The target is the CorA family divalent cation transporter from Thermosipho africanus.

Target sequence: MLNIENCYDDNEYNQELITWINVVGIHKEEIIEKIGKYFNLHSLTLEDILNIYQRSELEEFEDYIFIVLKDLKFEENGNLIDVNQISIVIKGNYIITFSEKIQTSLIILLNI

Starting binder sequence: NNPTIKVPIPLDADDDLDLVIEIDEDGKVNVIIKDENGKIVEEYKFTLKSIPRIMITIIIPEDEDYVDVWITDIDTGDVYYFRVDLDQ

Folding the sequences together gives this model.
């Protein structure tokens, strides 16, 4: 009977680095523009990030995907009480999210 | 150093403060705040057990002279927090 002592390390999975940059507070337009310049985001993407009344959308660019979601909050009686926009850029190993307010449901939505 | 991640995130338009996060293949993390001249204003070091999936949350208050930065190791739930003072 073979007795195997196992020194197995749980960290043998692929070492792909995923970096989520979650920017909360989009009122300082120049900071958002600087982030966009660093990531080479199109000016239309920056306009949509700053425009909190946009409809939900998905746009594919050559090297990134841009998604706008609306986070809806309802009372128990079904009345809509809050609408928050979450803008998402997926580029390479980066996920970059922009919102006016911190959204705990964003973590659940992105399944991270 | 040959870091595997660099995240030069601007924190302030006026002072040109950048957040730079370097993570090497051994999970050693170096969190650096640099000014416009490349001078290190703040630096923090810690070590993670694996190459992490990380969340960097930057909270920019509307009327304050600081930015809050949270670094979360998504796999372990470990959280590192610091406040960057923008007023010199």
């Amino acid at each position: 009977m073979l007795n195997i002592e196992n020194c197995y390390d749980d960290n043998e999975y692929n070492q792909e680095l995923i970096t989520w940059i979650n920017v909360v507070g989009i009122h300082k337009e120049e900071i958002i523009e600087k982030i966009g310049k660093y990531f080479n985001l199109h000016s239309l993407t920056l306009e949509d990030i700053l425009n909190i009344y946009q409809r939900s959308e998905l746009e594919e660019f050559e090297d990134y995907i841009f998604i706008v979601l609306k986070d809806l909050k309802f009372e128990e009686n079904g009345n809509l009480i809050d609408v928050n926009q979450i803008s998402i850029v997926i580029k390479g190993n980066y996920i970059i999210t922009f919102s006016e307010k911190i959204q705990t449901s964003l973590i659940i939505l992105l399944n991270i | 150093n040959n870091p595997t991640i660099k995240v030069p995130i601007p924190l302030d338009a006026d002072d040109d403060l950048d957040l730079v996060i370097e993570i090497d293949e051994d999970g050693k993390v170096n969190v650096i705040i640099k000014d416009e001249n490349g001078k290190i204003v703040e630096e923090y070091k810690f070590t993670l057990k694996s190459i992490p999936r990380i969340m960097i949350t930057i909270i920019i208050p509307e009327d304050e002279d600081y930015v809050d930065v949270w670094i979360t190791d998504i796999d372990t739930g470990d959280v590192y927090y610091f406040r960057v003072d923008l007023d010199q």

All structures and effects on binding described here are computed predictions rather than measurements.

## Mutant 1: E25K

The binder's Glu25 sits in a loop with no steady hold on the target. The predicted result of E25K is a neutral change. Lysine finds no partner either, so the charge here probably matters little, and we keep the starting design.

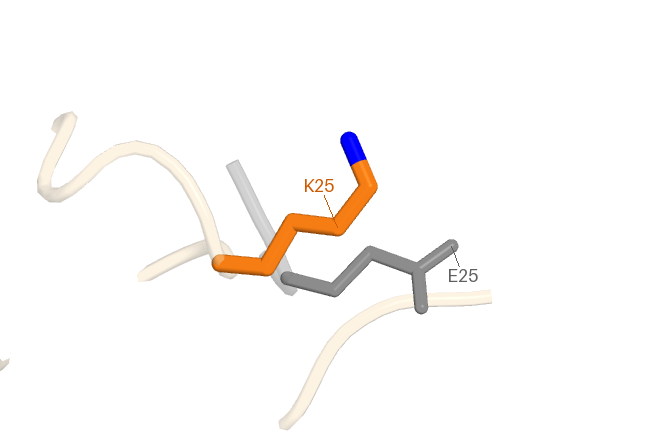
E25K, with no target residue near enough to draw; in close-ups the old side chain is gray, the new one orange and the target's residues blue. Only one of the repeated predictions is pictured each time, with dashes for its possible hydrogen bonds; the description keeps to bonds found in a majority of the models.

## Mutant 2: P10W + I60T

In the binder's first strand, Pro10 rests against target Lys34 and Ile35. In its fifth, Ile60 pairs backbones with target Val24 and touches His27, Lys28 and Ile31. Set against the starting design, this mutant's predicted binding is inferior. Trp10 only grazes the target helix, and neighboring Ile9 loses its hydrophobic contacts. Thr60 adds hydrogen bonds but gives up Lys28. Poorer packing may outweigh the polar gains, though either substitution could be responsible.

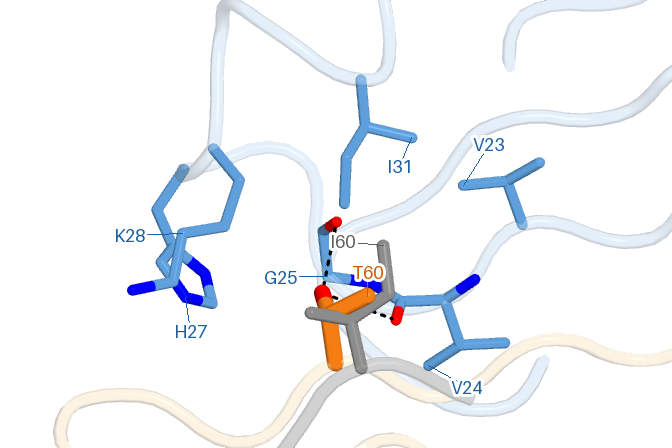
I60T with target Val23, Val24, Gly25, His27, Lys28 and Ile31.

## Mutant 3: I54Q

Binder Ile54, in the fifth strand, makes backbone hydrogen bonds with target Ile18 and Trp20 and leans on Thr19. The computed effect of I54Q is neutral. Glutamine keeps the Trp20 pairing and hydrogen-bonds to Thr19, perhaps compensating for the lost Ile18 pairing. It is not retained.

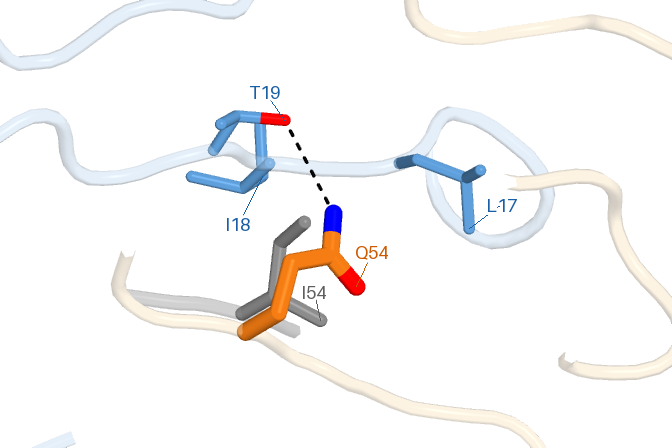
I54Q with target Leu17, Ile18 and Thr19.

## Mutant 4: I9E

Ile9, in the binder's first strand, nestles against target Ile21 and Ile35. I9E is predicted to be a large setback. The binder can no longer be placed on the target with confidence. Burying a carboxylate between hydrophobic side chains costs it its water and offers no countercharge, which is the likely trouble.

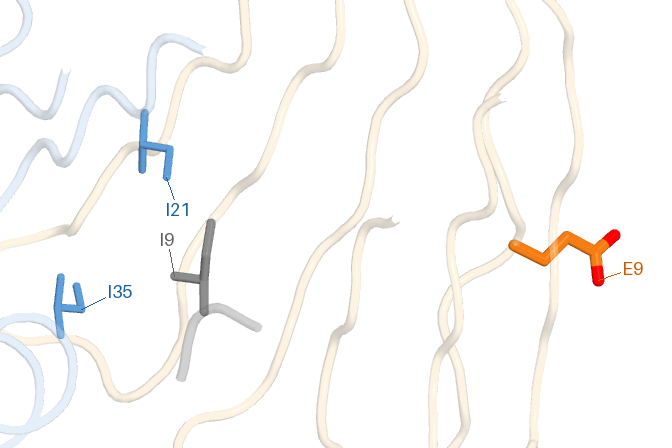
I9E laid onto the earlier design's pose, with target Ile21 and Ile35.

## Mutant 5: M55D + E62L

Met55, in the binder's fifth strand, lies against target Trp20, and Glu62, in the following loop, against His27. Compared with the starting design, the mutant is expected to bind less well. Both new residues keep those partners, but the binder shifts. Aspartate is a poor strand former and a poor match for an indole face, so I suspect M55D, though it is not tested alone.

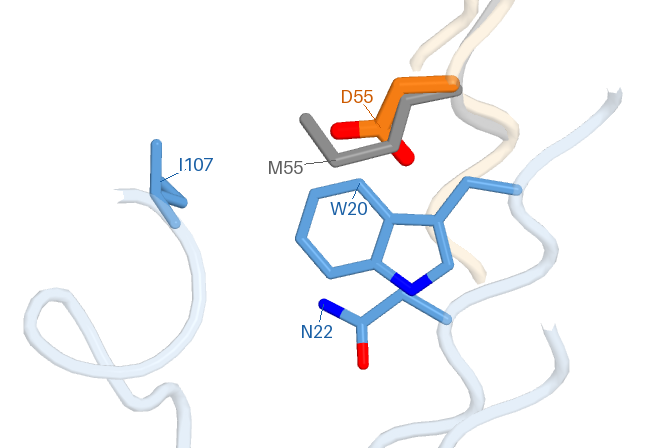
M55D with target Trp20, Asn22 and Ile107.

## Mutant 6: L11Y

The binder's loop residue Leu11 only brushes target Ile31. The modelled effect of L11Y is negative. Tyrosine makes no lasting contact, and the pose moves, rearranging the first strand's contacts and taking Val7 off target Ile21. The larger ring may disturb the loop that positions this strand.

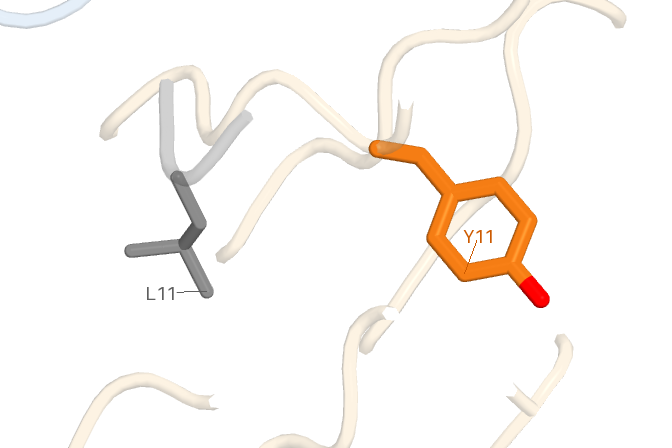
L11Y, with the old binder laid onto the new pose and no target residue near enough to draw.

## Mutant 7: D12F + I51S

Binder Asp12 lightly touches target Ile31 and Lys34, while Ile51, in another loop, sits against target Leu17. The prediction for the pair is a severe setback. No reliable placement emerges. Phenylalanine might crowd the target helix, or serine might leave Leu17 without a hydrophobic partner; we cannot separate the two.

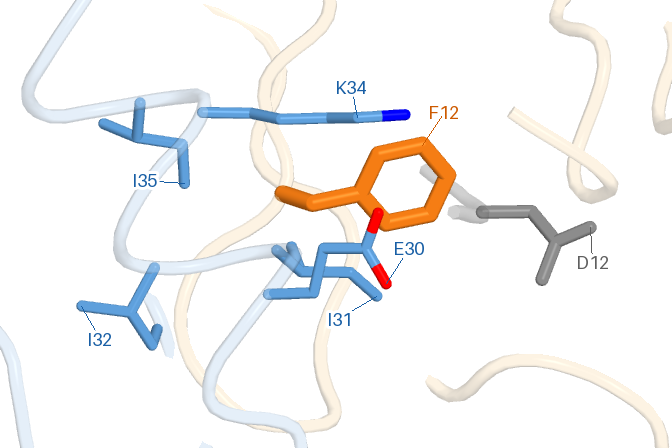
D12F laid onto the earlier design's pose, with target Glu30, Ile31, Ile32, Lys34 and Ile35.

## Mutant 8: K49E

Lys49 is a binder loop residue without a regular target partner. Set against the starting design, K49E is indistinguishable in predicted binding. Glutamate also stays clear of the target, which probably explains the indifference, and it is not kept.

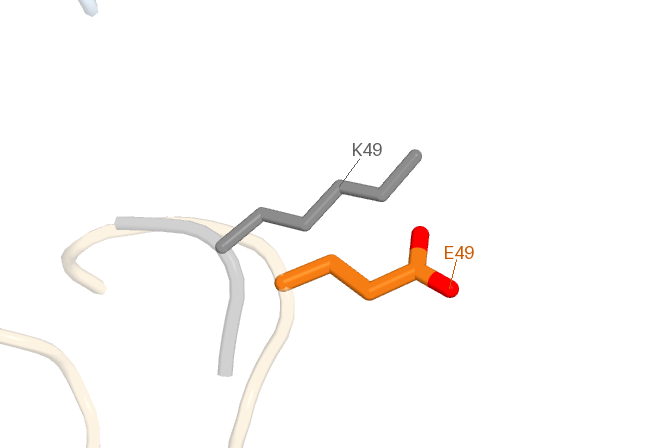
K49E, with the old binder laid onto the new pose and no target residue near enough to draw.

## Mutant 9: E62D

Binder Glu62, as before, rests against target His27. The computed effect of shortening it to aspartate is neutral. Asp62 adds hydrogen bonds to His27, but at the edge of the interface these may be worth little more than bonds to water. We stay with the starting design.

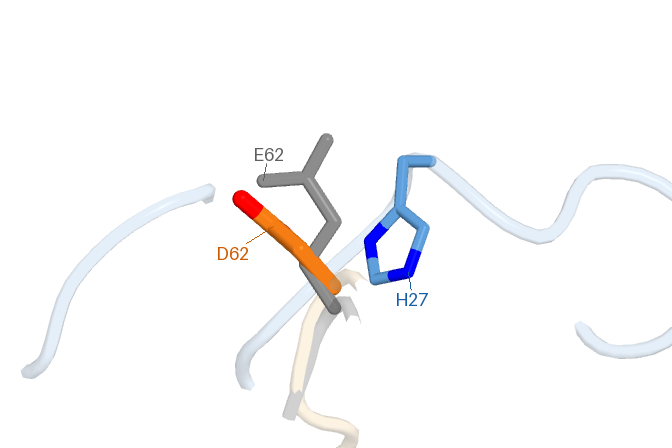
E62D with target His27.

## Mutant 10: P52G

Pro52, just before the binder's fifth strand, makes only glancing contact with target Leu17 and Ile18. P52G is a predicted improvement and becomes the best design so far. Gly52 forms a backbone hydrogen bond with Ile18, which binder Arg53 now also touches. Proline has no amide hydrogen and restricts the backbone, so removing it probably lets the strand pairing extend.

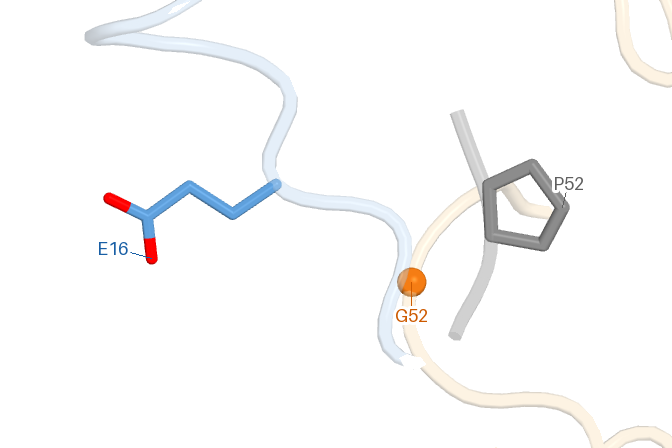
P52G with target Glu16.

## Mutant 11: K6N

In the binder's first strand, Lys6 now lies against target Tyr38 and bonds to it through its backbone. Against the best design so far, K6N shows equivalent predicted binding. Asparagine loses the packing but keeps the hydrogen bond, suggesting the side chain contributes little. Lys6 stays.

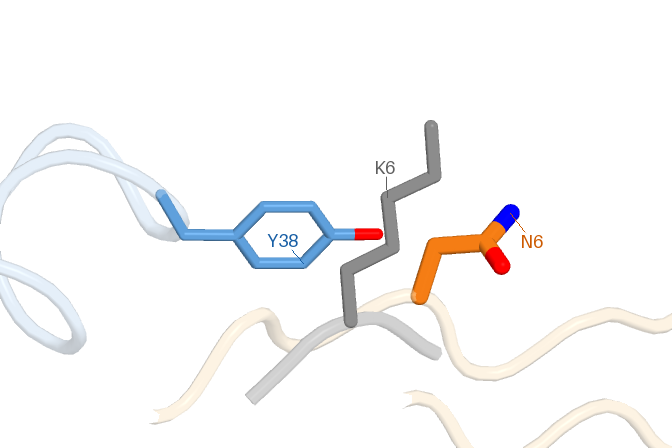
K6N with target Tyr38.

## Mutant 12: P3M + I59F

Pro3, near the binder's N-terminus, touches target Leu17, and Ile59, in the fifth strand, touches target Val24. The modelled effect of the pair is neutral. Met3 and Phe59 keep the same partners, so the extra bulk apparently finds nothing more to cover. Neither is carried forward.

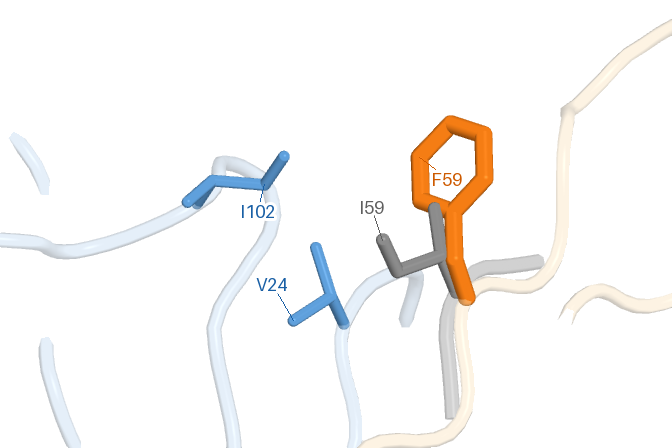
I59F with target Val24 and Ile102.

## Mutant 13: T4I + I74L

Thr4, in the binder's first strand, makes a backbone hydrogen bond to target Tyr38, and the loop residue Ile74 contacts target Ile112. The predicted result is an improvement, and both substitutions join P52G in the best design so far. Yet Ile4 has no steady target contact, and Leu74 only skims target Trp20 and Asn111. The contacts do not explain the gain, and neither substitution can be credited alone.

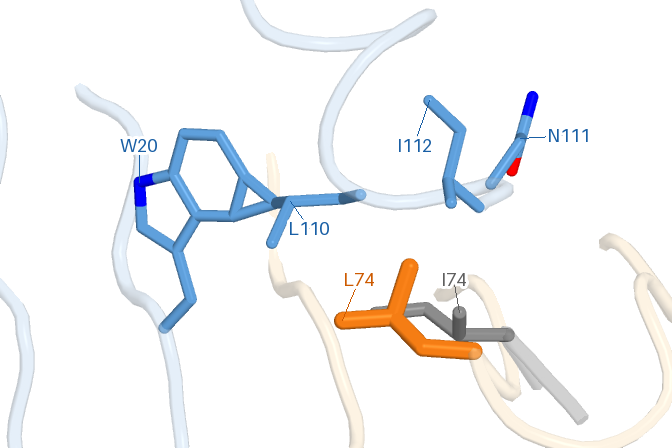
I74L with target Trp20, Leu110, Asn111 and Ile112.

## Mutant 14: I5Q

Ile5, in the binder's first strand, leans on target Leu17. Beside the best design so far, I5Q is predicted to bind about equally. Glutamine keeps Leu17 and hydrogen-bonds to target Thr19 and Tyr94, while target Lys34 switches its salt bridge from binder Asp15 to Asp16 and loses its bond to Ala13. Gains and losses may cancel, and Ile5 stays.

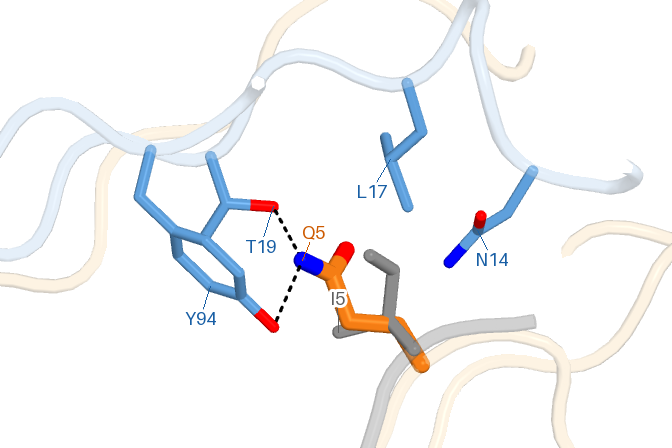
I5Q with target Asn14, Leu17, Thr19 and Tyr94.

## Mutant 15: N1S

Asn1, the binder's first residue, has no persistent target contact. The expected effect of N1S is neutral. Serine is equally unengaged, as suits a presumably mobile terminus, and is not adopted.

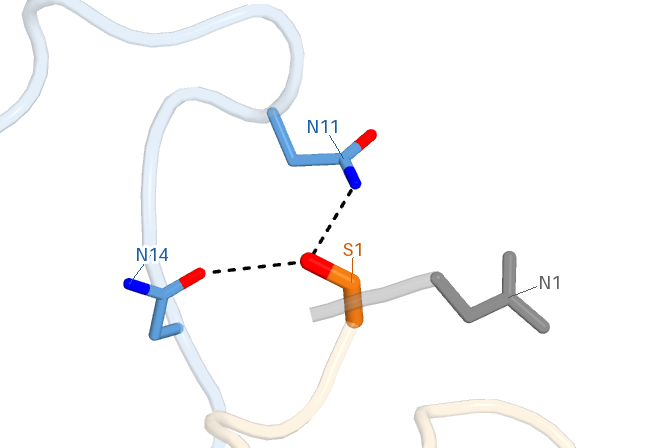
N1S, with the old binder laid onto the new pose, near target Asn11 and Asn14.

## Mutant 16: P8Y

Pro8, in the binder's first strand, sits against target Tyr38. P8Y comes out as a neutral change in predicted binding. Tyrosine keeps that contact without finding another, so either ring seems adequate here. We keep proline.

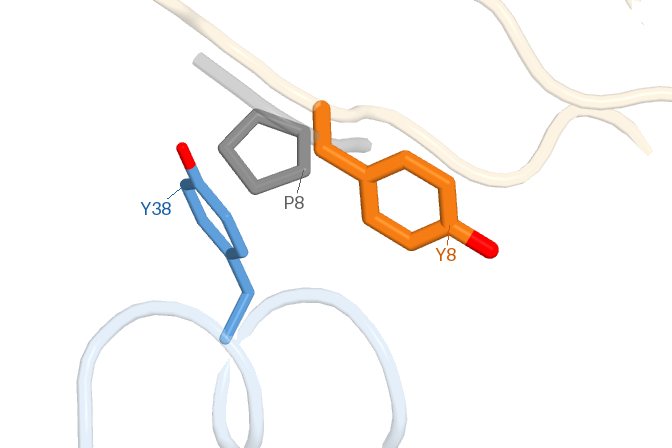
P8Y with target Tyr38.

## Mutant 17: I59V

Binder Ile59 lies beside target Val24. Set against the best design so far, I59V is indistinguishable in modelled binding. Valine still reaches Val24, so the missing carbon seems dispensable. The design is left as it was.

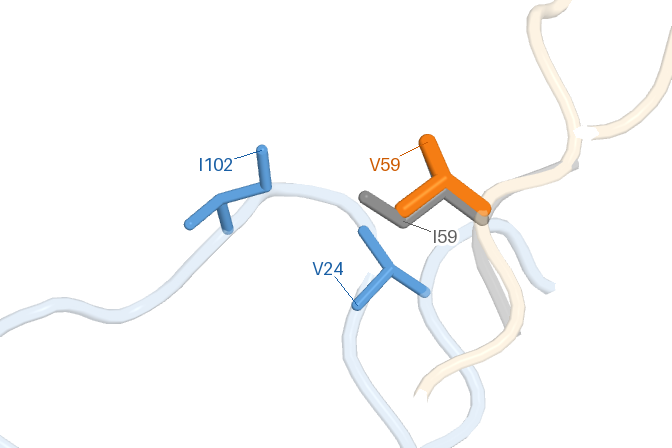
I59V with target Val24 and Ile102.

## Mutant 18: G52K

Binder Gly52 pairs its backbone with target Ile18. The predicted effect of G52K is positive, making this the best design so far. Lysine keeps that hydrogen bond and adds no steady contact of its own. It may hold the backbone more firmly than glycine while still offering the amide hydrogen that proline lacks. Its charge could also suit nearby target Glu16, though no salt bridge appears.

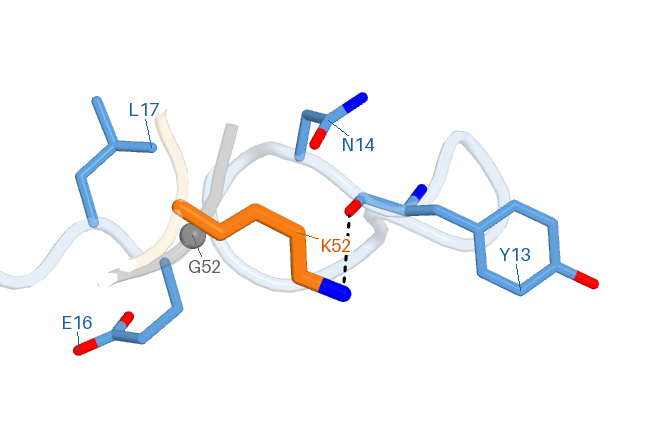
G52K with target Tyr13, Asn14, Glu16 and Leu17.

## Mutant 19: I51V + I59L

Binder Ile51 rests against target Leu17, while Ile59 now only just reaches target Val24. The computed result for the pair is a neutral change. Val51 keeps Leu17, and Leu59 touches both Val24 and Ile102 on the target. These conservative swaps seem to preserve the hydrophobic fit, and neither is kept.

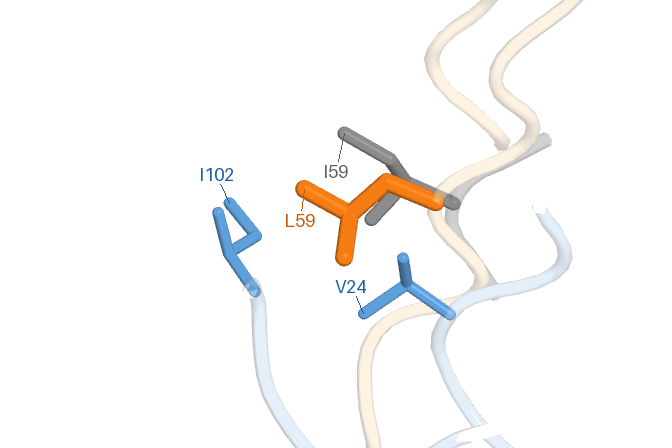
I59L with target Val24 and Ile102.

## What the predictions favor

The best design overall is mutant 18, carrying T4I + P52K + I74L relative to the start. It is predicted to bind far better than the starting design, with a confidently modelled interface.

Final binder sequence: NNPIIKVPIPLDADDDLDLVIEIDEDGKVNVIIKDENGKIVEEYKFTLKSIKRIMITIIIPEDEDYVDVWITDLDTGDVYYFRVDLDQ

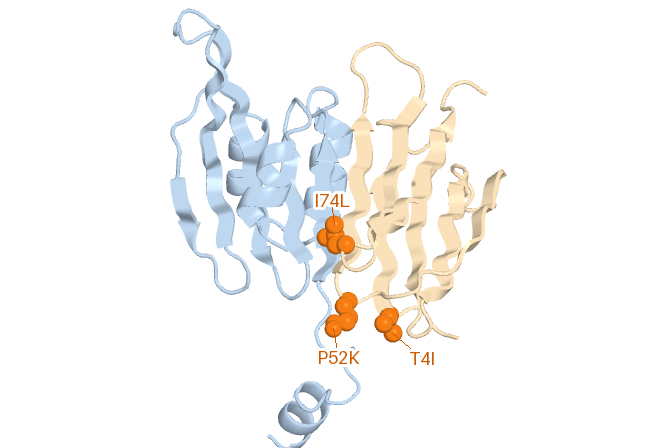
The final complex, with the target pale blue, the binder pale orange and side chains that differ from the start as orange spheres.

Above all, the predictions favor a binder that extends the target's sheet. Binder Lys52, Ile54, Ile56, Ile58 and Ile60 pair backbones with target Ile18, Trp20, Asn22 and Val24. Position 52 does best with lysine, then glycine, then proline, suggesting it needs an available amide and a reasonably firm backbone.

Around this pairing, the models favor hydrophobic side chains: binder Ile9 against target Ile35, Val7 against Ile21, Ile51 or valine against Leu17, and Met55 against Trp20. Binder Pro10 and Ile60 cover target residues between His27 and Lys34, and Asp15 forms a salt bridge with Lys34. Binder position 59 accepts various hydrophobic residues, and 5, 6 and 54 tolerate amide side chains, but extra side-chain hydrogen bonds bring no clear predicted gain.

The clearest things to avoid are a negative charge at binder position 9 and tyrosine at 11. Large aromatics at 10 and 12, and small polar or acidic residues at 51, 55 and 60, are also suspect, as is leucine at 62, although each appears only in a double mutant.